The target is a BFN domain-containing protein from Verrucomicrobiota, possibly a single domain of it. Its binding site is an exposed strand edge and the loop leading into it.

Target sequence: MKKSDLILASVKGVVPSPNGMIVFLWTDEKAFVIYVDLSIGSAISLHLNNAEKERPLTHDLINHILTGFNISVEKVIINDVSNNIFFASLILKMSNELGVKLLEIDCRPSDAILIALQSNRPIFVHRKVLDAVEDMTEIIEHLLKG

Starting minibinder, 87 residues: MYVDFEIFEDEDGRLELEMSIYEIDEDGKYKRLIIRIEYNYKFENPDEFLKYIKAELKEYENFFKNNGIDLKEVEKELEDVIEEFKK

The predicted pose of the binder on its target:
């Protein structure tokens, strides 16, 4: 995937919805939303609010595994949308004496987003996704103004 | 699911191998990437590279089996790609 087709995004918030939660994504060009299930949306919300957890959650376990094997998160890419289903890739890197091994793994955008947030690594949106989503900038700005 | 390989040489003469695993929809029109592994290792000899990658592929045997992929067919495809590269 070419870098010129990737637009940097940030998570501006997560709010409840009737059937799960809504993740607000912001780019320099427009903002849009992704609907996620309640469990992962709640985990994203806990992270954004720096909430303490009694036990490691699934994504904490994933990060512990990556750390134990000296694997780093490089970035995530929200790379496709079809029939209102969003797709993402998680990009991982491992370096050793032989060289570099890179992985691009298909995953749910919600999982990719949380992993990127926990790792302080960039979230990108592919141009084709940004072109396909409804511009929700004005709506999101009104919702976030208090 | 199917496996695809691409091999090339980097600017320093080292070999790079890309293994991609896709799903194809029922119509054969759409490919969805499931996982891509890019090996940027310090091998310059294709035969040594092949031997190393085959050993790593054995570690993926359960993954291949669970997804309807025969390890021996993957190894054959890898061998073919490397032999074509050597020409």
């Amino acid at each position: 995937m070419k870098k010129s087709d990737l637009i940097l995004a940030s998570v501006k918030g997560v709010v409840p919805s009737p059937n799960g939660m809504i993740v607000f994504l912001w780019t320099d060009e427009k903002a849009f939303v992704i609907y996620v299930d309640l469990s992962i949306g709640s985990a994203i919300s806990l992270h954004l609010n720096n909430a303490e957890k009694e036990r490691p959650l699934t994504h904490d376990l994933i990060n512990h595994i990556l750390t134990g094997f000296n694997i780093s998160v490089e970035k995530v890419i929200i790379n496709d949308v079809s029939n209102n289903i969003f797709f993402a890739s998680l990009i991982l890197k491992m370096s050793n004496e032989l060289g570099v091994k890179l992985l691009e793994i298909d995953c749910r955008p919600s999982d990719a987003i949380l992993i990127a947030l926990q790792s302080n690594r960039p979230i990108f949106v592919h141009r084709k996704v940004l072109d396909a989503v409804e511009d929700m900038t004005e709506i999101i700005e009104h919702l976030l103004k208090g | 699911m199917y496996v695809d390989f691409e091999i090339f040489e980097d600017e320093d003469g080292r070999l790079e191998l890309e293994m991609s695993i896709y799903e194809i929809d029922e119509d054969g029109k759409y490919k969805r990437l499931i996982i891509r592994i890019e090996y940027n290792y310090k091998f310059e000899n294709p035969d040594e590279f092949l031997k190393y990658i085959k050993a790593e592929l054995k570690e993926y045997e359960n993954f291949f089996k669970n997804n309807g992929i025969d390890l021996k067919e993957v190894e054959k495809e890898l061998e073919d790609v490397i032999e074509e590269f050597k020409k």

All structures and binding outcomes here are computational estimates, and none has been measured.

The binder's third strand lies alongside the target's edge. Backbone hydrogen bonds pair binder Ile34, Arg36, Glu38, Asn40 and the loop residue Lys42 with target Asp106, Glu104, Leu102, Val100 and Leu98, respectively. Below, residues numbered 80 or higher are the target's, and the rest are the binder's. Each mutant is made from, and compared with, the incumbent, the best design so far.

## Positions 34 and 36

What happens on swapping isoleucine 34 to alanine and arginine 36 to glutamate? Predicted affinity falls. Both backbone bonds survive, but Arg36's salt bridge with target Glu104 gives way to two neighboring negative charges. Repulsion is a likely cause, though the smaller Ala34 may contribute.

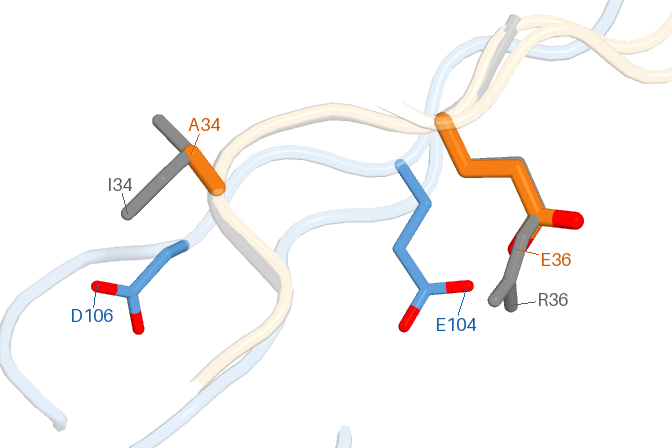
Arginine 36 to glutamate and isoleucine 34 to alanine near target Glu104 and Asp106, with old side chains gray, new ones orange and target residues blue. The close-ups each come from a single predicted structure, whose polar contacts are dashed; a bond that most other predictions lack is treated as absent in the text.

## Positions 38 and 52

How does the binder fare with glutamate 38 to aspartate and tyrosine 52 to arginine? It scores level with the incumbent, which stays. The shorter Asp38 keeps its backbone bond to target Leu102 but stops packing against it, and Asn40 loses its packing with target Val100. In the binder's first helix, Arg52 rests against target Leu98 as tyrosine did.

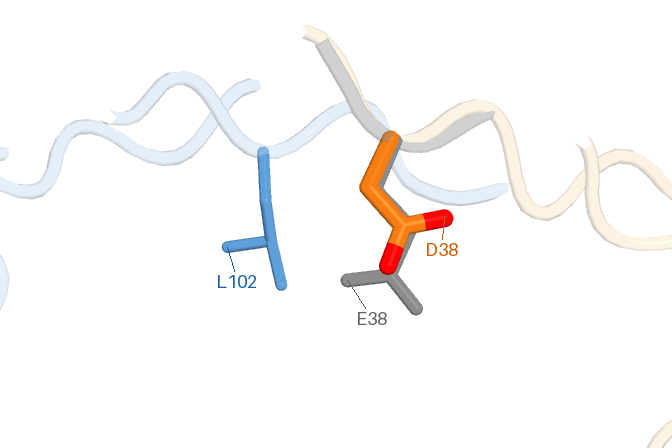
Glutamate 38 to aspartate, beside target Leu102.

## Positions 35 and 38

What about isoleucine 35 to methionine with glutamate 38 to tyrosine? Predicted affinity holds about steady, and neither swap is kept. Position 35 trades target Ile105 for Leu103, one hydrophobic partner for another, while Tyr38 preserves both the backbone bond and the packing with target Leu102.

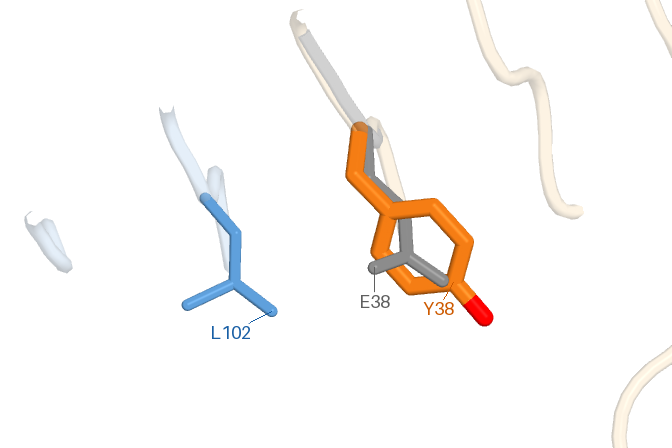
Glutamate 38 to tyrosine, beside target Leu102.

## Positions 32 and 52

Where do arginine 32 to tyrosine and tyrosine 52 to asparagine leave the design? It scores below the incumbent. Arg32 lies against target Phe87 and forms a salt bridge with Asp106, and Tyr52 meets target Leu98. Neither replacement holds a lasting contact, so either loss could be responsible.

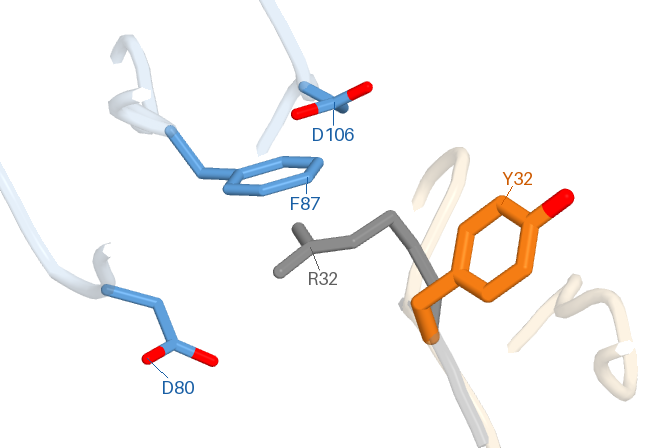
Arginine 32 to tyrosine, with target Asp80, Phe87 and Asp106.

## Positions 36 and 40

What follows from arginine 36 to tyrosine and asparagine 40 to leucine? Predicted affinity falls sharply. The original residues pair with target Glu104 and Val100, but the mutant cannot be placed reliably on the target, so its contacts offer no explanation.

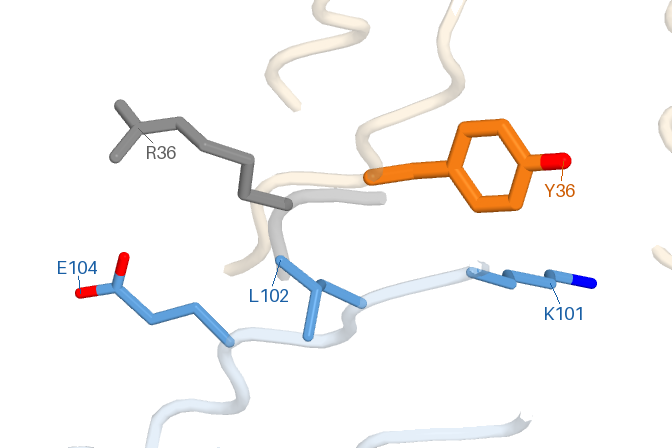
Arginine 36 to tyrosine, laid onto the earlier design's pose near target Lys101, Leu102 and Glu104.

## Positions 30 and 42

How do two loop swaps, tyrosine 30 to phenylalanine and lysine 42 to glutamate, play out? The mutant roughly ties with the incumbent and is set aside. Position 30 loses only a glancing touch with target Asp80. Glu42 keeps the backbone bond to target Leu98 without the packing, while Tyr41 gains contact with target Lys101.

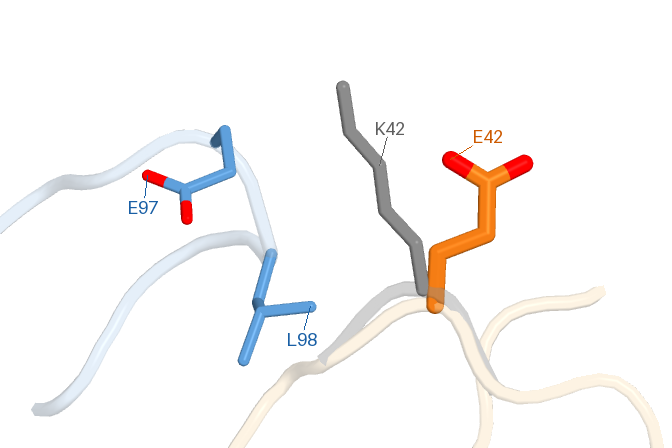
Lysine 42 to glutamate, near target Glu97 and Leu98.

## Positions 30 and 40

What do tyrosine 30 to lysine and asparagine 40 to aspartate do? Predicted affinity is essentially unchanged, so the incumbent stands. Lys30 finds no stable partner. Asp40 still bonds to the backbone of target Val100 but no longer packs there, suggesting that asparagine's packing adds little.

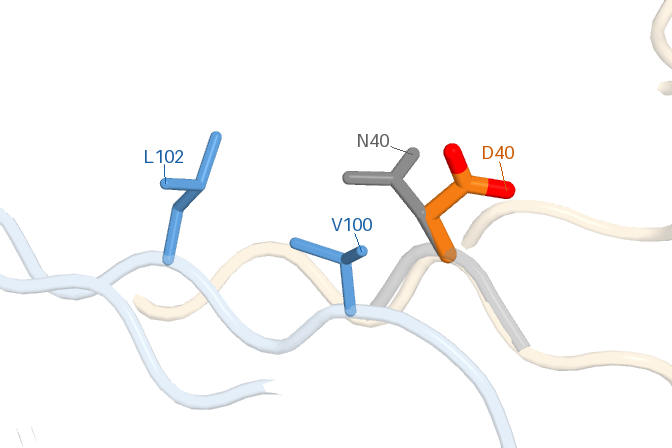
Asparagine 40 to aspartate, with target Val100 and Leu102.

## Positions 33 and 39

What is the effect of leucine 33 to proline and tyrosine 39 to valine? The mutant scores about the same and is not adopted. The new residues still meet target Glu104 and Lys101, respectively. Changes elsewhere may cancel out: among them, Arg32 loses its salt bridge with target Asp106, while Tyr41 gains a hydrogen bond to target Asn96.

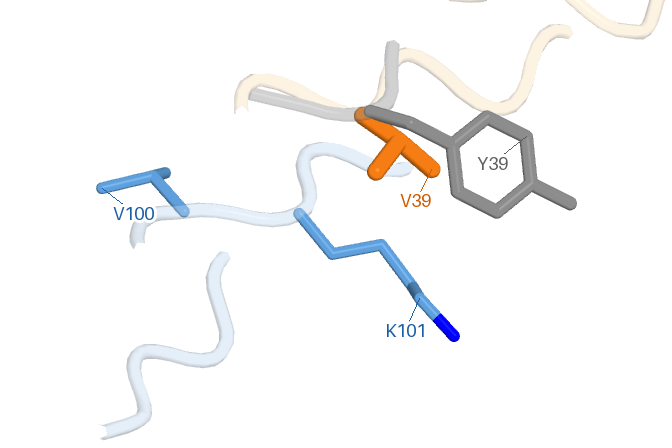
Tyrosine 39 to valine, beside target Val100 and Lys101.

## Positions 41 and 52

How does tyrosine 41 to glutamate, paired with tyrosine 52 to methionine, compare? It scores far below the incumbent. Tyr41 covers Leu98 and Gly99 in the target's loop, whereas Glu41 reaches only Leu98, and Met52 loses hold of Leu98 altogether. This nonpolar patch plausibly suits a broad ring better than a carboxylate, though the two swaps cannot be separated.

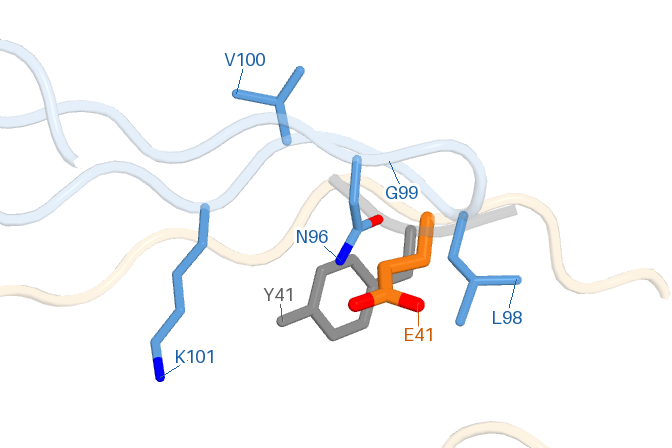
Tyrosine 41 to glutamate, with target Asn96, Leu98, Gly99, Val100 and Lys101.

## Positions 38 and 41

And glutamate 38 to aspartate with tyrosine 41 to arginine? Predicted affinity falls. Arg41 touches target Leu98 but not Gly99, Asp38 gives up packing with target Leu102, and Ile37 loses target Leu103. Since Asp38 is tolerated in an earlier mutant, the missing ring at 41 is the likelier cause.

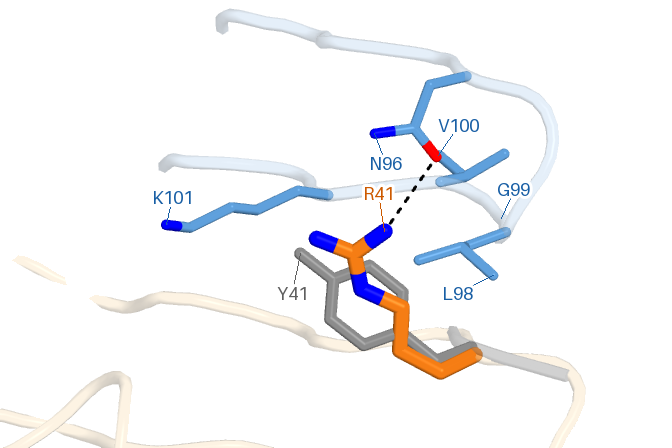
Tyrosine 41 to arginine, with target Asn96, Leu98, Gly99, Val100 and Lys101.

## Positions 36 and 37

What comes of arginine 36 to isoleucine and isoleucine 37 to serine? There is a steep fall in predicted affinity. Position 36 loses both its backbone bond and its salt bridge to target Glu104. Where Ile37 nestles against target Lys101 and Leu103, the small, polar Ser37 only brushes the strand. Binder positions 33, 38 and 40 also lose packing, which suggests that the pairing loosens broadly.

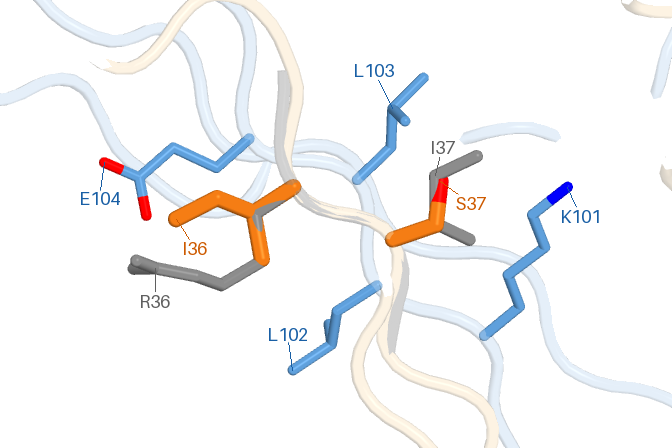
Arginine 36 to isoleucine and isoleucine 37 to serine, along target Lys101 to Glu104.

## Positions 15 and 38

How does the design respond to leucine 15 to proline and glutamate 38 to aspartate? Predicted affinity rises, and this mutant becomes the incumbent. Asp38 keeps only its backbone bond to target Leu102. Tyr41 gains packing with target Lys101 and Lys42 with Gly99, while Arg32 loses it with Phe87 and Asn40 with Val100.

Position 15, in the binder's second strand, has no lasting target contact before or after. Earlier Asp38 mutants bring no gain, so Pro15 may act indirectly, but the contacts do not show how.

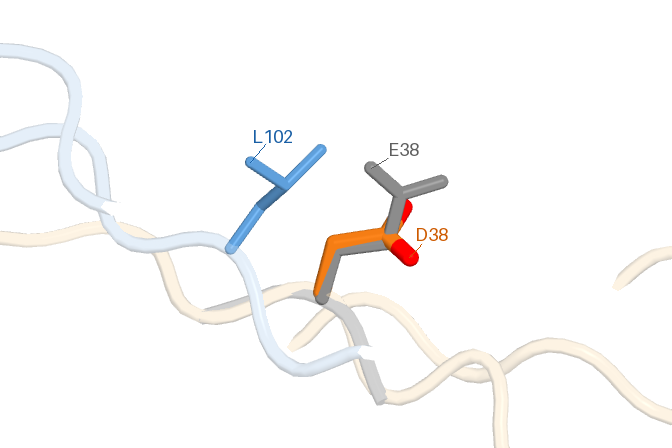
Glutamate 38 to aspartate, next to target Leu102.

## Positions 33 and 43

What happens with leucine 33 to isoleucine and phenylalanine 43 to threonine? The mutant scores below the new incumbent. Ile33 leaves target Glu104 and merely grazes Asp106, and Thr43 lacks phenylalanine's light touch on target Leu98. The salt bridge from Arg32 to target Asp106 also goes, as does some packing by Ile35 and Tyr41, so both ends of the interface may suffer.

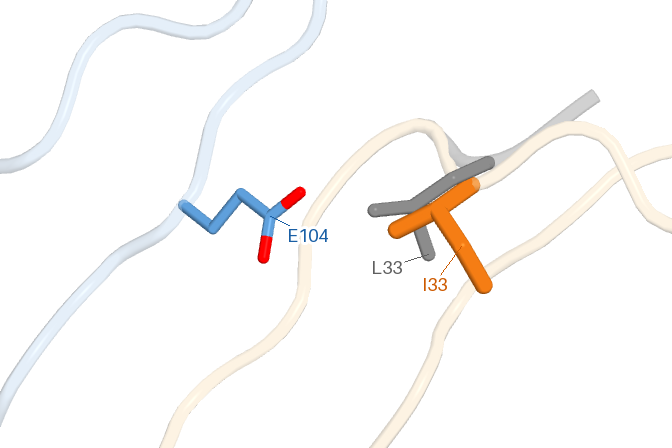
Leucine 33 to isoleucine, beside target Glu104.

## Positions 32 and 36

Where do arginine 32 to isoleucine and arginine 36 to glutamate lead? Predicted affinity falls a long way. The salt bridges to target Asp106 and Glu104 both vanish, and Glu36, though still backbone-bonded, puts a negative charge beside Glu104. Both Glu36 mutants fit the idea that this acidic stretch disfavors another acid.

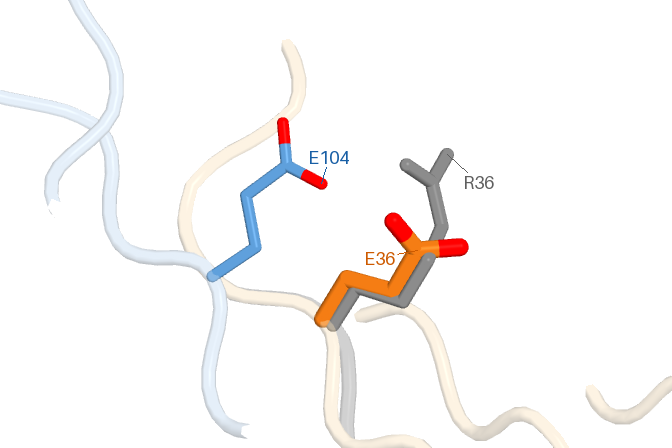
Arginine 36 to glutamate, beside target Glu104.

## Positions 20 and 40

What about serine 20 to aspartate with asparagine 40 to leucine? This mutant scores above the incumbent and replaces it. Leu40 keeps the backbone bond to target Val100 and adds packing against Val100 and Leu102, while Phe43 settles onto target Leu98. The gain comes even though Arg36 loses its salt bridge and Ile35 and Lys42 lose some packing.

Position 20 has no stable target contact either way, so leucine's hydrophobic fit is the likelier explanation, though it is not tested alone. Its earlier poor showing may therefore owe more to the accompanying Tyr36.

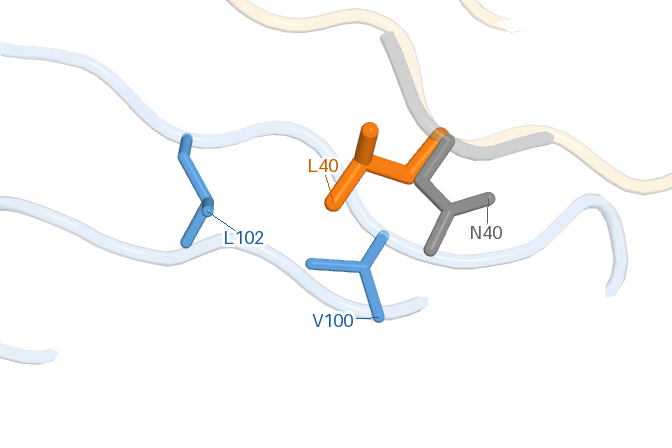
Asparagine 40 to leucine, with target Val100 and Leu102.

## Positions 34 and 38

How do isoleucine 34 to valine and aspartate 38 to tyrosine fare? Together they score far below the incumbent. The binder adopts a different pose, losing these positions' backbone bonds to target Asp106 and Leu102. Val34 now lies against target Leu103, and Tyr38 only skims Leu98 and Gly99. Tyr38 is tolerated in an earlier background, so the cause could be Val34 or the combination of residues.

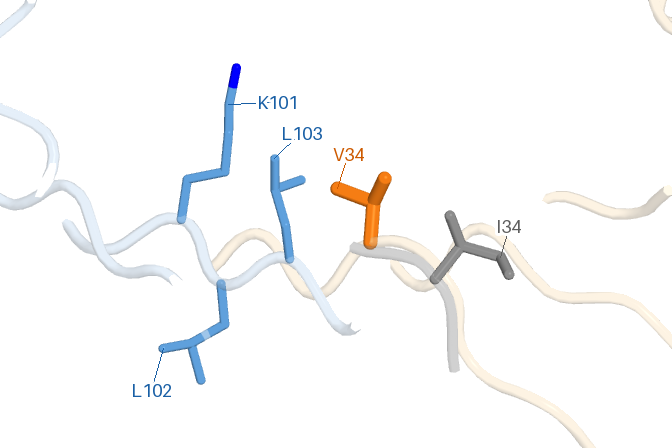
Isoleucine 34 to valine near target Lys101, Leu102 and Leu103, with the old binder laid onto the new pose.

## The resulting design

The best design overall carries leucine 15 to proline, serine 20 to aspartate, glutamate 38 to aspartate and asparagine 40 to leucine. It scores above the start, and its interface is predicted with confidence.

Final sequence: MYVDFEIFEDEDGRPELEMDIYEIDEDGKYKRLIIRIDYLYKFENPDEFLKYIKAELKEYENFFKNNGIDLKEVEKELEDVIEEFKK

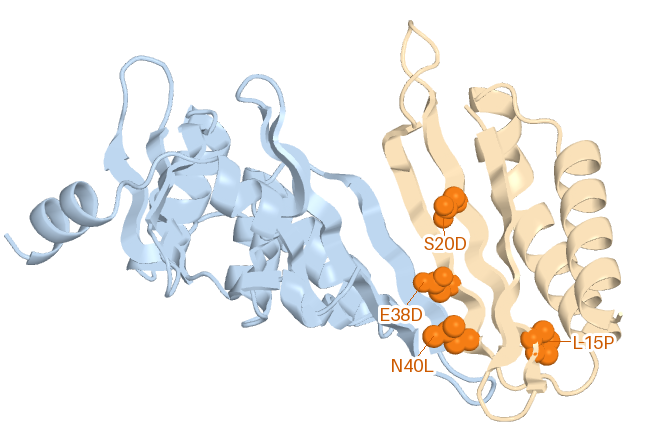
The whole final complex, with the target pale blue, the binder pale orange and side chains that differ from the start as orange spheres.

## What this target wants

The predictions favor a binder that pairs with the target's strand edge through the backbone of positions 34, 36, 38, 40 and 42. Toward the target's loop, they favor nonpolar surface: leucine at 40 against Val100 and Leu102, tyrosine at 41 across Leu98 to Lys101, and side chains that reach Leu98, such as phenylalanine at 43 and tyrosine or arginine at 52. In the middle, hydrophobic Ile37 meets target Lys101 and Leu103. Binder Glu56 and Tyr60 also engage Lys101, though no swap tests them.

At the acidic end, the predictions favor keeping Arg32 by target Asp106, and Leu33 and Arg36 by target Glu104, although neither salt bridge appears indispensable. Positions 30, 35, 39 and 42 accept the swaps tried, and the tolerance of 38 may depend on context.

Because every swap comes paired with another, these individual preferences are inferences. With that caution, the predictions argue against an acid at 36, a charged replacement for the ring at 41, a small polar residue at 37, and changes that pull the two strands out of register.